Reshaping a minibinder against a bacterial DapH/DapD/GlmU-related protein

A lone tryptophan stands among the valines and isoleucines of the binding site on this target, a bacterial DapH/DapD/GlmU-related protein. The binder is a 70-residue miniprotein. Every structure and binding outcome here is a computational prediction, and none comes from an assay.

Target sequence: MFDVSTKLPENDSPVIIESDVWVGCNVTILKGVTIGRGAVVAAGSVVTKSVERYSIVGGVPAKKIKSRFNIDEIRLHEKALFRE

Starting binder: SPPLRLDESTRLRPRKRAKNEFPILDDDGNVVAVYNKKSGTLRFEAAVEILRTLRVAPDDDGGVEIILPN

Co-folded model of the target and the binder:
């Protein structure tokens, strides 16, 4: 049985860029990739797999270099974005 | 289909269609992406080559500003 909610539509592999994302110059993002909230993609990268939120990735293919923030810093950052 | 190519000559213009969704058009009037204000996400239907920096930010009028600096 084929569930449309899990794998369709077929053309259908969108690129999704979440909020607070920075994408450097000369970056290629393949279809089906999501760039998670707060992520940074280094210039010159080829992104072949989705990027975890608040990660810094780079290279060809892009790989995680580090996380931008620890959990407490993420909370502080998102509180500032929401402006209480 | 070929990748969408975003460079310094590309002008992305949000169009308000619904309260939460903004089609993003290129200079020729083609819809190249959709911004969802509620989720804060930008969705492209193809692979993307970003030849310069891309940022997406809300503007003061409840819409969206697409920034392709230098």
């Amino acid at each position: 049985m084929f569930d449309v909610s899990t794998k369709l539509p077929e053309n259908d592999s969108p690129v999704i860029i979440e909020s607070d994302v920075w994408v450097g110059c000369n970056v290629t993002i393949l279809k089906g990739v999501t760039i998670g909230r707060g992520a940074v993609v280094a210039a010159g990268s080829v992104v072949t797999k989705s990027v975890e939120r608040y990660s810094i990735v780079g290279g060809v293919p892009a790989k995680k270099i580090k996380s931008r923030f620890n959990i407490d810093e993420i909370r502080l950052h998102e509180k500032a974005l929401f402006r209480e | 289909s070929p990748p969408l190519r975003l460079d310094e000559s590309t002008r992305l213009r949000p169009r308000k269609r619904a309260k939460n969704e903004f089609p993003i058009l290129d200079d020729d009037g083609n819809v190249v992406a959709v911004y969802n204000k509620k989720s804060g996400t930008l969705r492209f239907e193809a692979a993307v080559e970003i030849l310069r920096t891309l940022r997406v930010a809300p503007d003061d009028d409840g819409g969206v500003e697409i920034i392709l600096p230098n």

The starting binder meets the target largely backbone to backbone. Its strand residues G40, L42 and F44 hydrogen-bond with target S19, I17 and V15, while V48 pairs with target I29, I50 with target N26 and V27, and L54 with target V23. Binder T53 rests against the target's tryptophan, W22. Each step changes the parent, meaning the best binder so far.

Step 1. The R43Y+E45H+E49A substitutions reduce predicted affinity for the target. Binder position 43 trades contact with target P14 for I16, the new loop histidine lies against target L8 and P9, and position 49 still only grazes the target. New contacts evidently need not add up to a better interface. Three charges disappear together, so no single change can be blamed, and the parent stays.

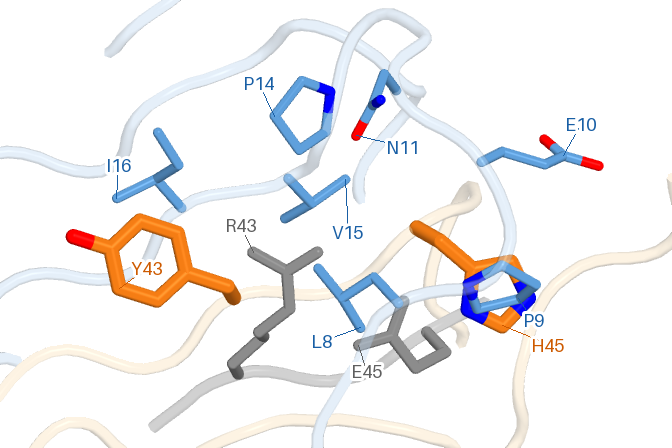
E45H and R43Y near target L8, P9, P14 and I16, with old side chains gray, new ones orange and target residues blue. Each close-up shows one of several predicted models, with close polar atoms joined by dashes; the text counts only contacts that most of the models share.

Step 2. The predicted binding verdict on E49Q+L54F+R55D is that it worsens. In the parent, L54 pairs with target V23 and R55 brushes target V21, but the variant cannot be placed reliably. A rigid aromatic ring might crowd the paired strands, though that remains a guess without a dependable structure.

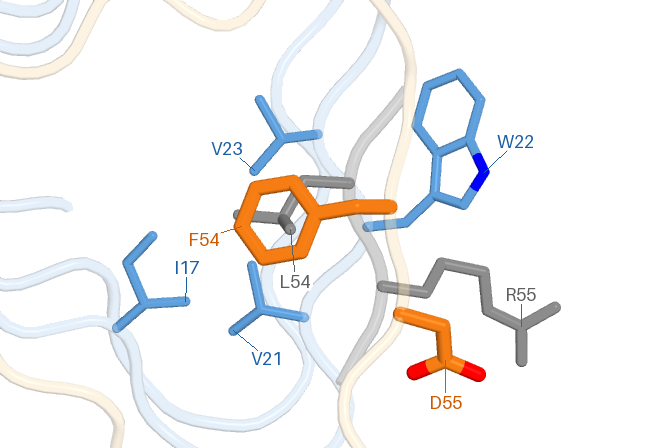
L54F and R55D with target I17, V21, W22 and V23.

Step 3. Modeling suggests that A47H loosens binding relative to the parent. The binder's loop alanine sits against target L30, and with histidine there is no trustworthy bound arrangement. This change stands alone, so a reasonable inference is that the spot beside the leucine suits a methyl group better than a larger, polar ring.

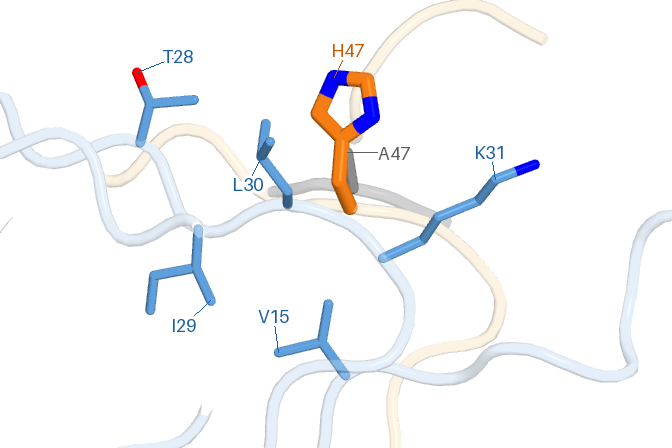
A47H with target I29, L30 and K31.

Step 4. For A47N+T53F, predicted binding is lower. The changes replace the binder residues touching target L30 and W22, and the resulting complex is too uncertain to read. Asparagine may share histidine's difficulty at position 47, but the phenylalanine could also be responsible. The starting design remains the parent.

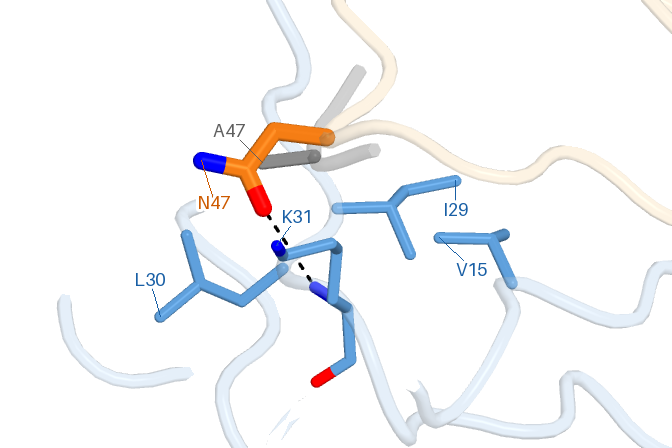
A47N with target V15, I29, L30 and K31.

Step 5. The R52A substitution enhances predicted affinity and is carried forward. The loop arginine only skims target G24 and C25, and alanine makes little contact either. The differences lie elsewhere: binder L54 now nestles against target V23, binder I67 reaches target W22, and binder V48 shifts its packing from target V15 to I29. Removing a long, charged side chain may let the neighboring strands settle.

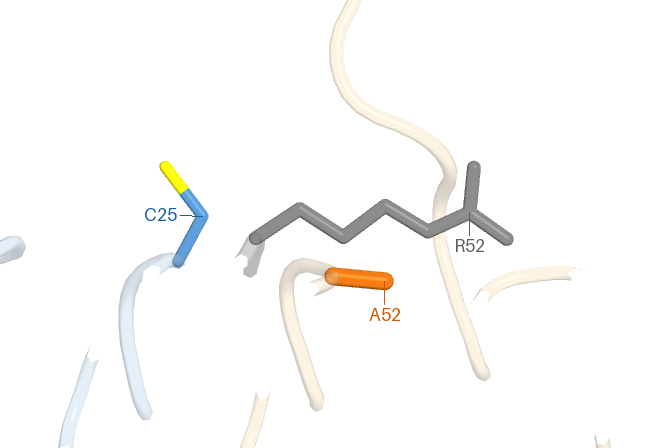
R52A near target C25, with the earlier binder overlaid on the new pose.

Step 6. The verdict on A18L+A46I+I50M is much weaker predicted binding, with no reliable placement. In the parent, A18 has no lasting target contact, A46 lightly meets target N11, V15 and K31, and I50 presses against target V23. Methionine lacks the branching near the backbone that favors strands, and isoleucine adds bulk to the loop at 46, but their effects cannot be separated.

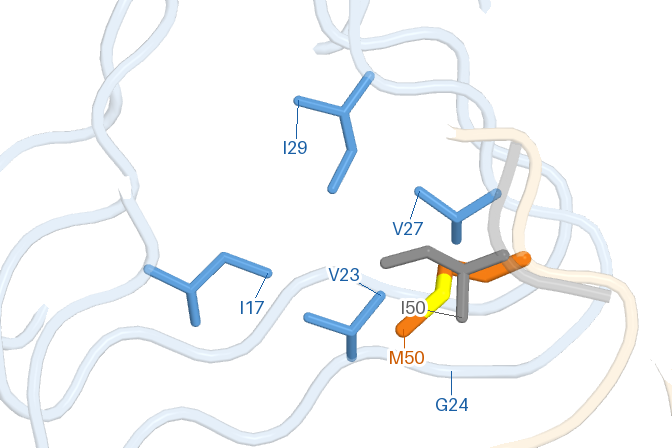
I50M with target I17, V23, V27 and I29.

Step 7. The modeled complex suggests that I50V leaves binding about the same. Valine keeps both the contact with target V23 and the backbone bonds to target N26 and V27, while some packing rearranges around binder T41, R43 and V48. Isoleucine's extra carbon appears dispensable when the branched shape is preserved. The parent keeps I50.

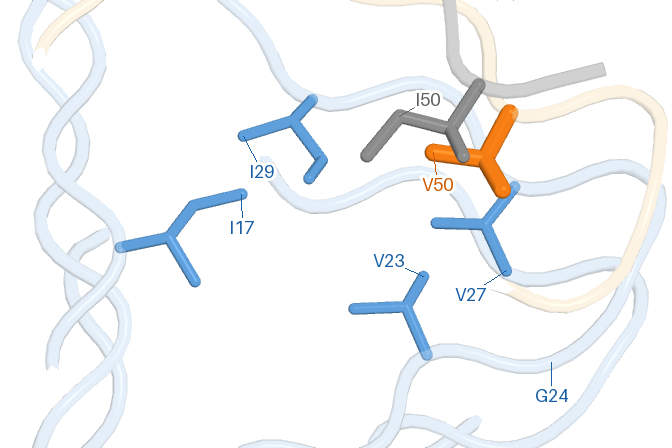
I50V with target V23, G24, V27 and I29.

Step 8. For L51N, predicted binding is steady. Leucine and asparagine both make only glancing contact with target C25 and N26. This loop position apparently has little hydrophobic packing to lose and accepts a polar side chain of similar size. The parent is unchanged.

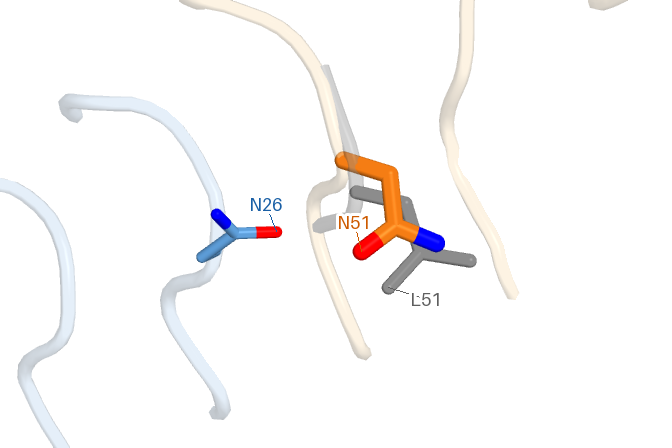
L51N beside target N26.

Step 9. The I50V+T53H+L54M substitutions enhance predicted affinity, and all three enter the parent. Binder V50 preserves the isoleucine's contacts, and flexible M54 keeps the backbone pairing and packing with target V23. Where binder T53 touched target W22, H53 lies against target G24 and C25, and binder I67 also leaves the tryptophan. Since I50V alone is neutral, the gain probably involves position 53, position 54 or the combination.

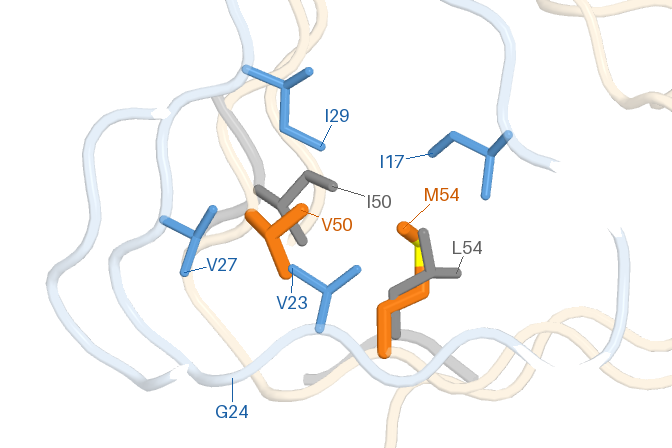
I50V and L54M with target I17, V23, G24 and V27.

Step 10. For A33H+V48I, the computed verdict is worsened binding. Binder position 33 makes no sustained target contact in either form. V48 rests on target V15 and pairs with target I29, whereas I48 pairs with target V23 in a different binding arrangement. One extra carbon may upset the alignment of the strands, although an indirect effect of the histidine is also possible.

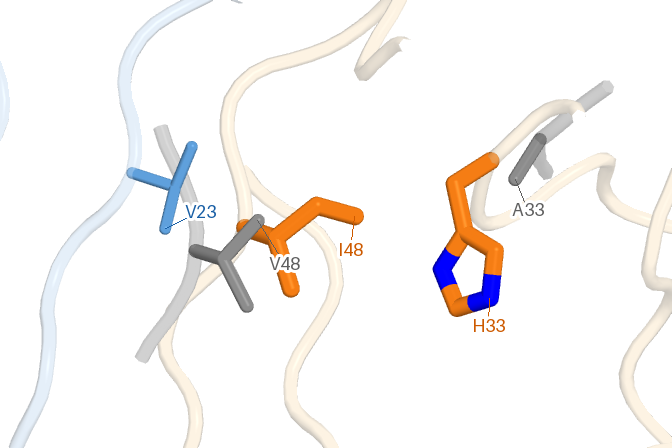
V48I and A33H with target V23, the earlier binder overlaid on the new pose.

Step 11. The modeled complex suggests that E21D tightens binding, and the change is kept. Aspartate retains the negative charge on a shorter side chain, and neither residue stays in touch with the target. Binder E45 gains a contact with target N11, which hints at an indirect adjustment, but the contacts do not explain how it arises.

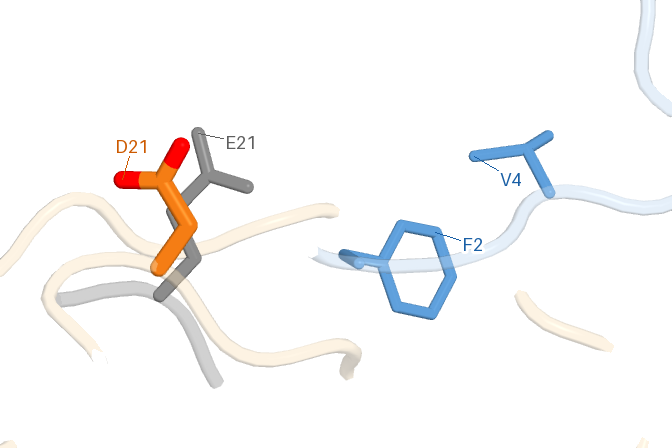
E21D with target F2 and V4.

Step 12. For A47D+E49V, predicted binding is lower. Binder D47 stays against target L30 and adds a hydrogen bond to the backbone of target K31, while position 49 remains marginal. Elsewhere, binder V31 leaves target L8, and binder R43 loses its bond to target N11. The new bond may not repay the cost of drawing a charge out of water beside a leucine. That fits the other polar replacements at 47, though E49V may contribute.

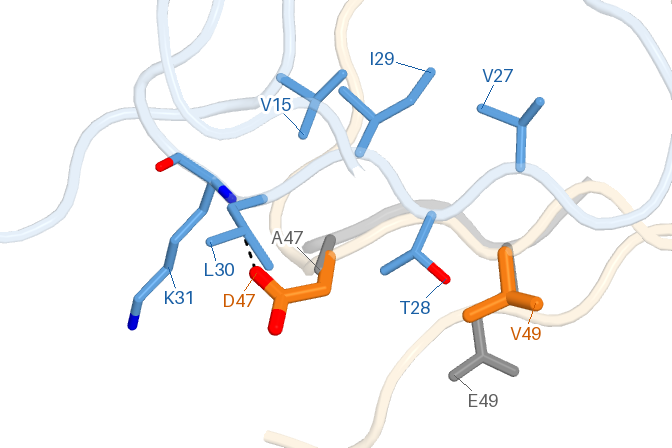
A47D and E49V with target V27, T28, L30 and K31.

Step 13. The S1G+P23S+L42P substitutions greatly reduce predicted affinity. Binder positions 1 and 23 make no lasting target contact, but L42 both pairs with and leans against target I17. The variant binds differently, with P42 at target V23. Proline has no backbone NH and fits poorly in strands, making it the likeliest cause, though it is not tested alone.

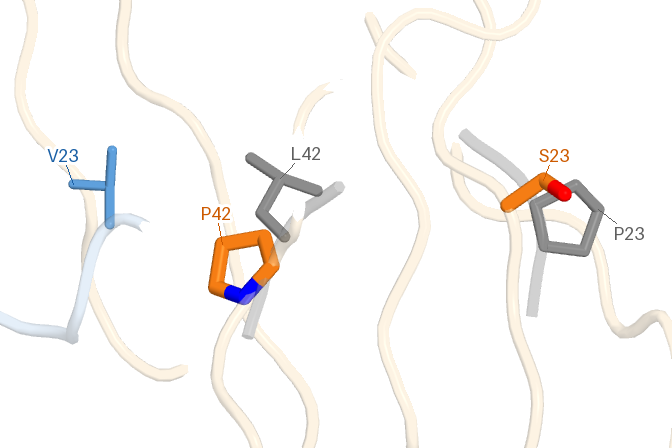
L42P and P23S with target V23, the earlier binder overlaid on the new pose.

Step 14. The verdict on L42I is weaker predicted binding. The backbone bond to target I17 survives, but the side-chain packing there is lost, along with binder contacts to target L8 and N11. Leucine and isoleucine have the same atoms and branch at different points, so shape seems to matter here beyond hydrophobicity.

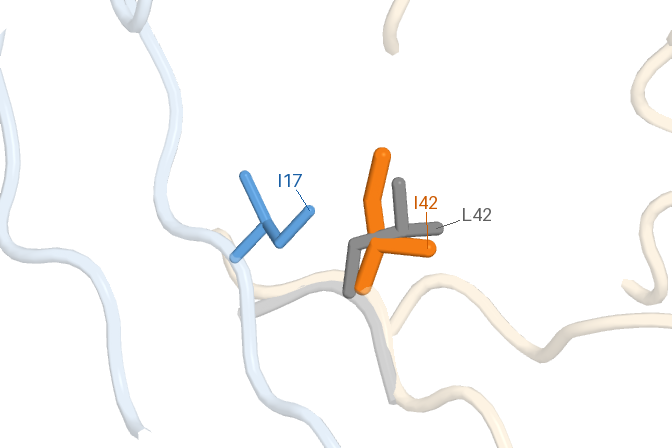
L42I beside target I17.

Step 15. The modeled complex suggests that V56E loosens binding severely. Binder V56 fits against target I17 and pairs with the backbone of target D20 and V21. Glutamate gives up that arrangement and lies against target S19. Although it hydrogen-bonds to the backbone of target D20, it also brings its negative charge close to that residue's own. Lost hydrophobic contact and repulsion plausibly act together.

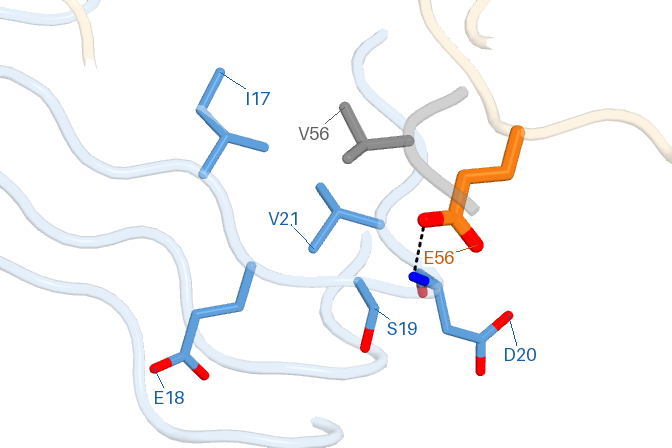
V56E with target I17, S19, D20 and V21.

Step 16. For L51Q, predicted binding is far lower. Leucine's faint contact gives way to a backbone bond with target N26, but binder V31 parts from target L8 and binder P58 from target S19. Polarity alone is an unlikely cause, because asparagine was tolerated in an earlier parent. The longer glutamine may shift the loop at the expense of distant contacts.

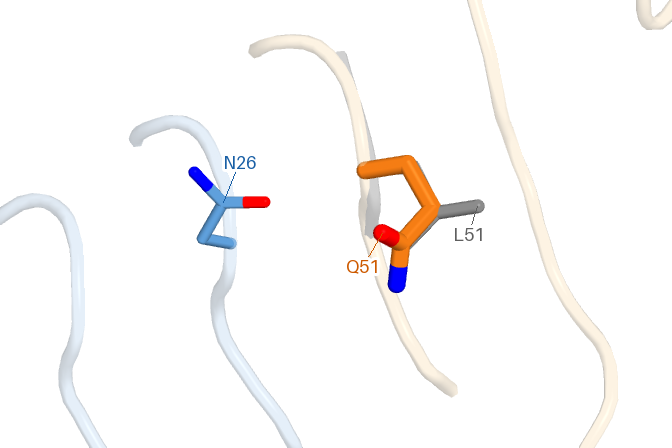
L51Q beside target N26.

Step 17. The Y35W+L51N substitutions enhance predicted affinity, and both are kept. Binder Y35 hydrogen-bonds to target S19, whereas W35 only brushes target I17 and S19. Position 51 remains peripheral, and the earlier neutrality of L51N points tentatively to the tryptophan or the pair. The contacts do not explain the gain. Those to target L8 and N11 vanish just as in step 14, so losing them does not by itself signal a weaker design.

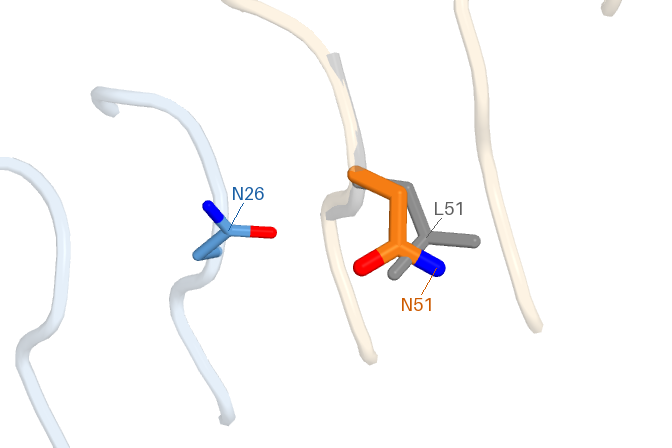
L51N beside target N26.

The best design overall carries E21D+Y35W+I50V+L51N+R52A+T53H+L54M. It is predicted to bind far better than the start, and its interface is modeled with confidence.

Final binder: SPPLRLDESTRLRPRKRAKNDFPILDDDGNVVAVWNKKSGTLRFEAAVEVNAHMRVAPDDDGGVEIILPN

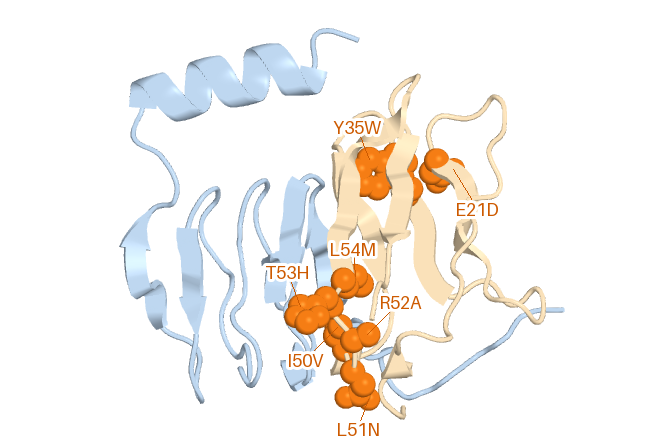
The whole final complex, with the target pale blue, the binder pale orange and side chains that differ from the start as orange spheres.

The predictions favor a binder whose strands pair with the target's backbone and cover its nonpolar side chains. Binder L42, F44 and V56 meet target I17, binder F44 and V48 meet target V15, and binder V50 and M54 meet target V23. Leucine is preferred to isoleucine at 42, valine serves at 48 and 56, valine or isoleucine at 50, and leucine or methionine at 54. Around this core, binder T41 and R43 touch target I16, binder A47 target L30, binder R55 target W22, and binder P58 target S19 and L81.

The predictions also favor alanine in the binder's loops at 47 and 52, and aspartate at 21 away from the interface, while W35, H53 and M54 are supported only in combinations. They argue against larger polar residues at 47, glutamine at 51, a negative charge at 56 beside target D20 and, probably, proline in a pairing strand. An added hydrogen bond is no guarantee of tighter predicted binding here, and keeping the strands aligned with well-fitted nonpolar side chains appears to count for more.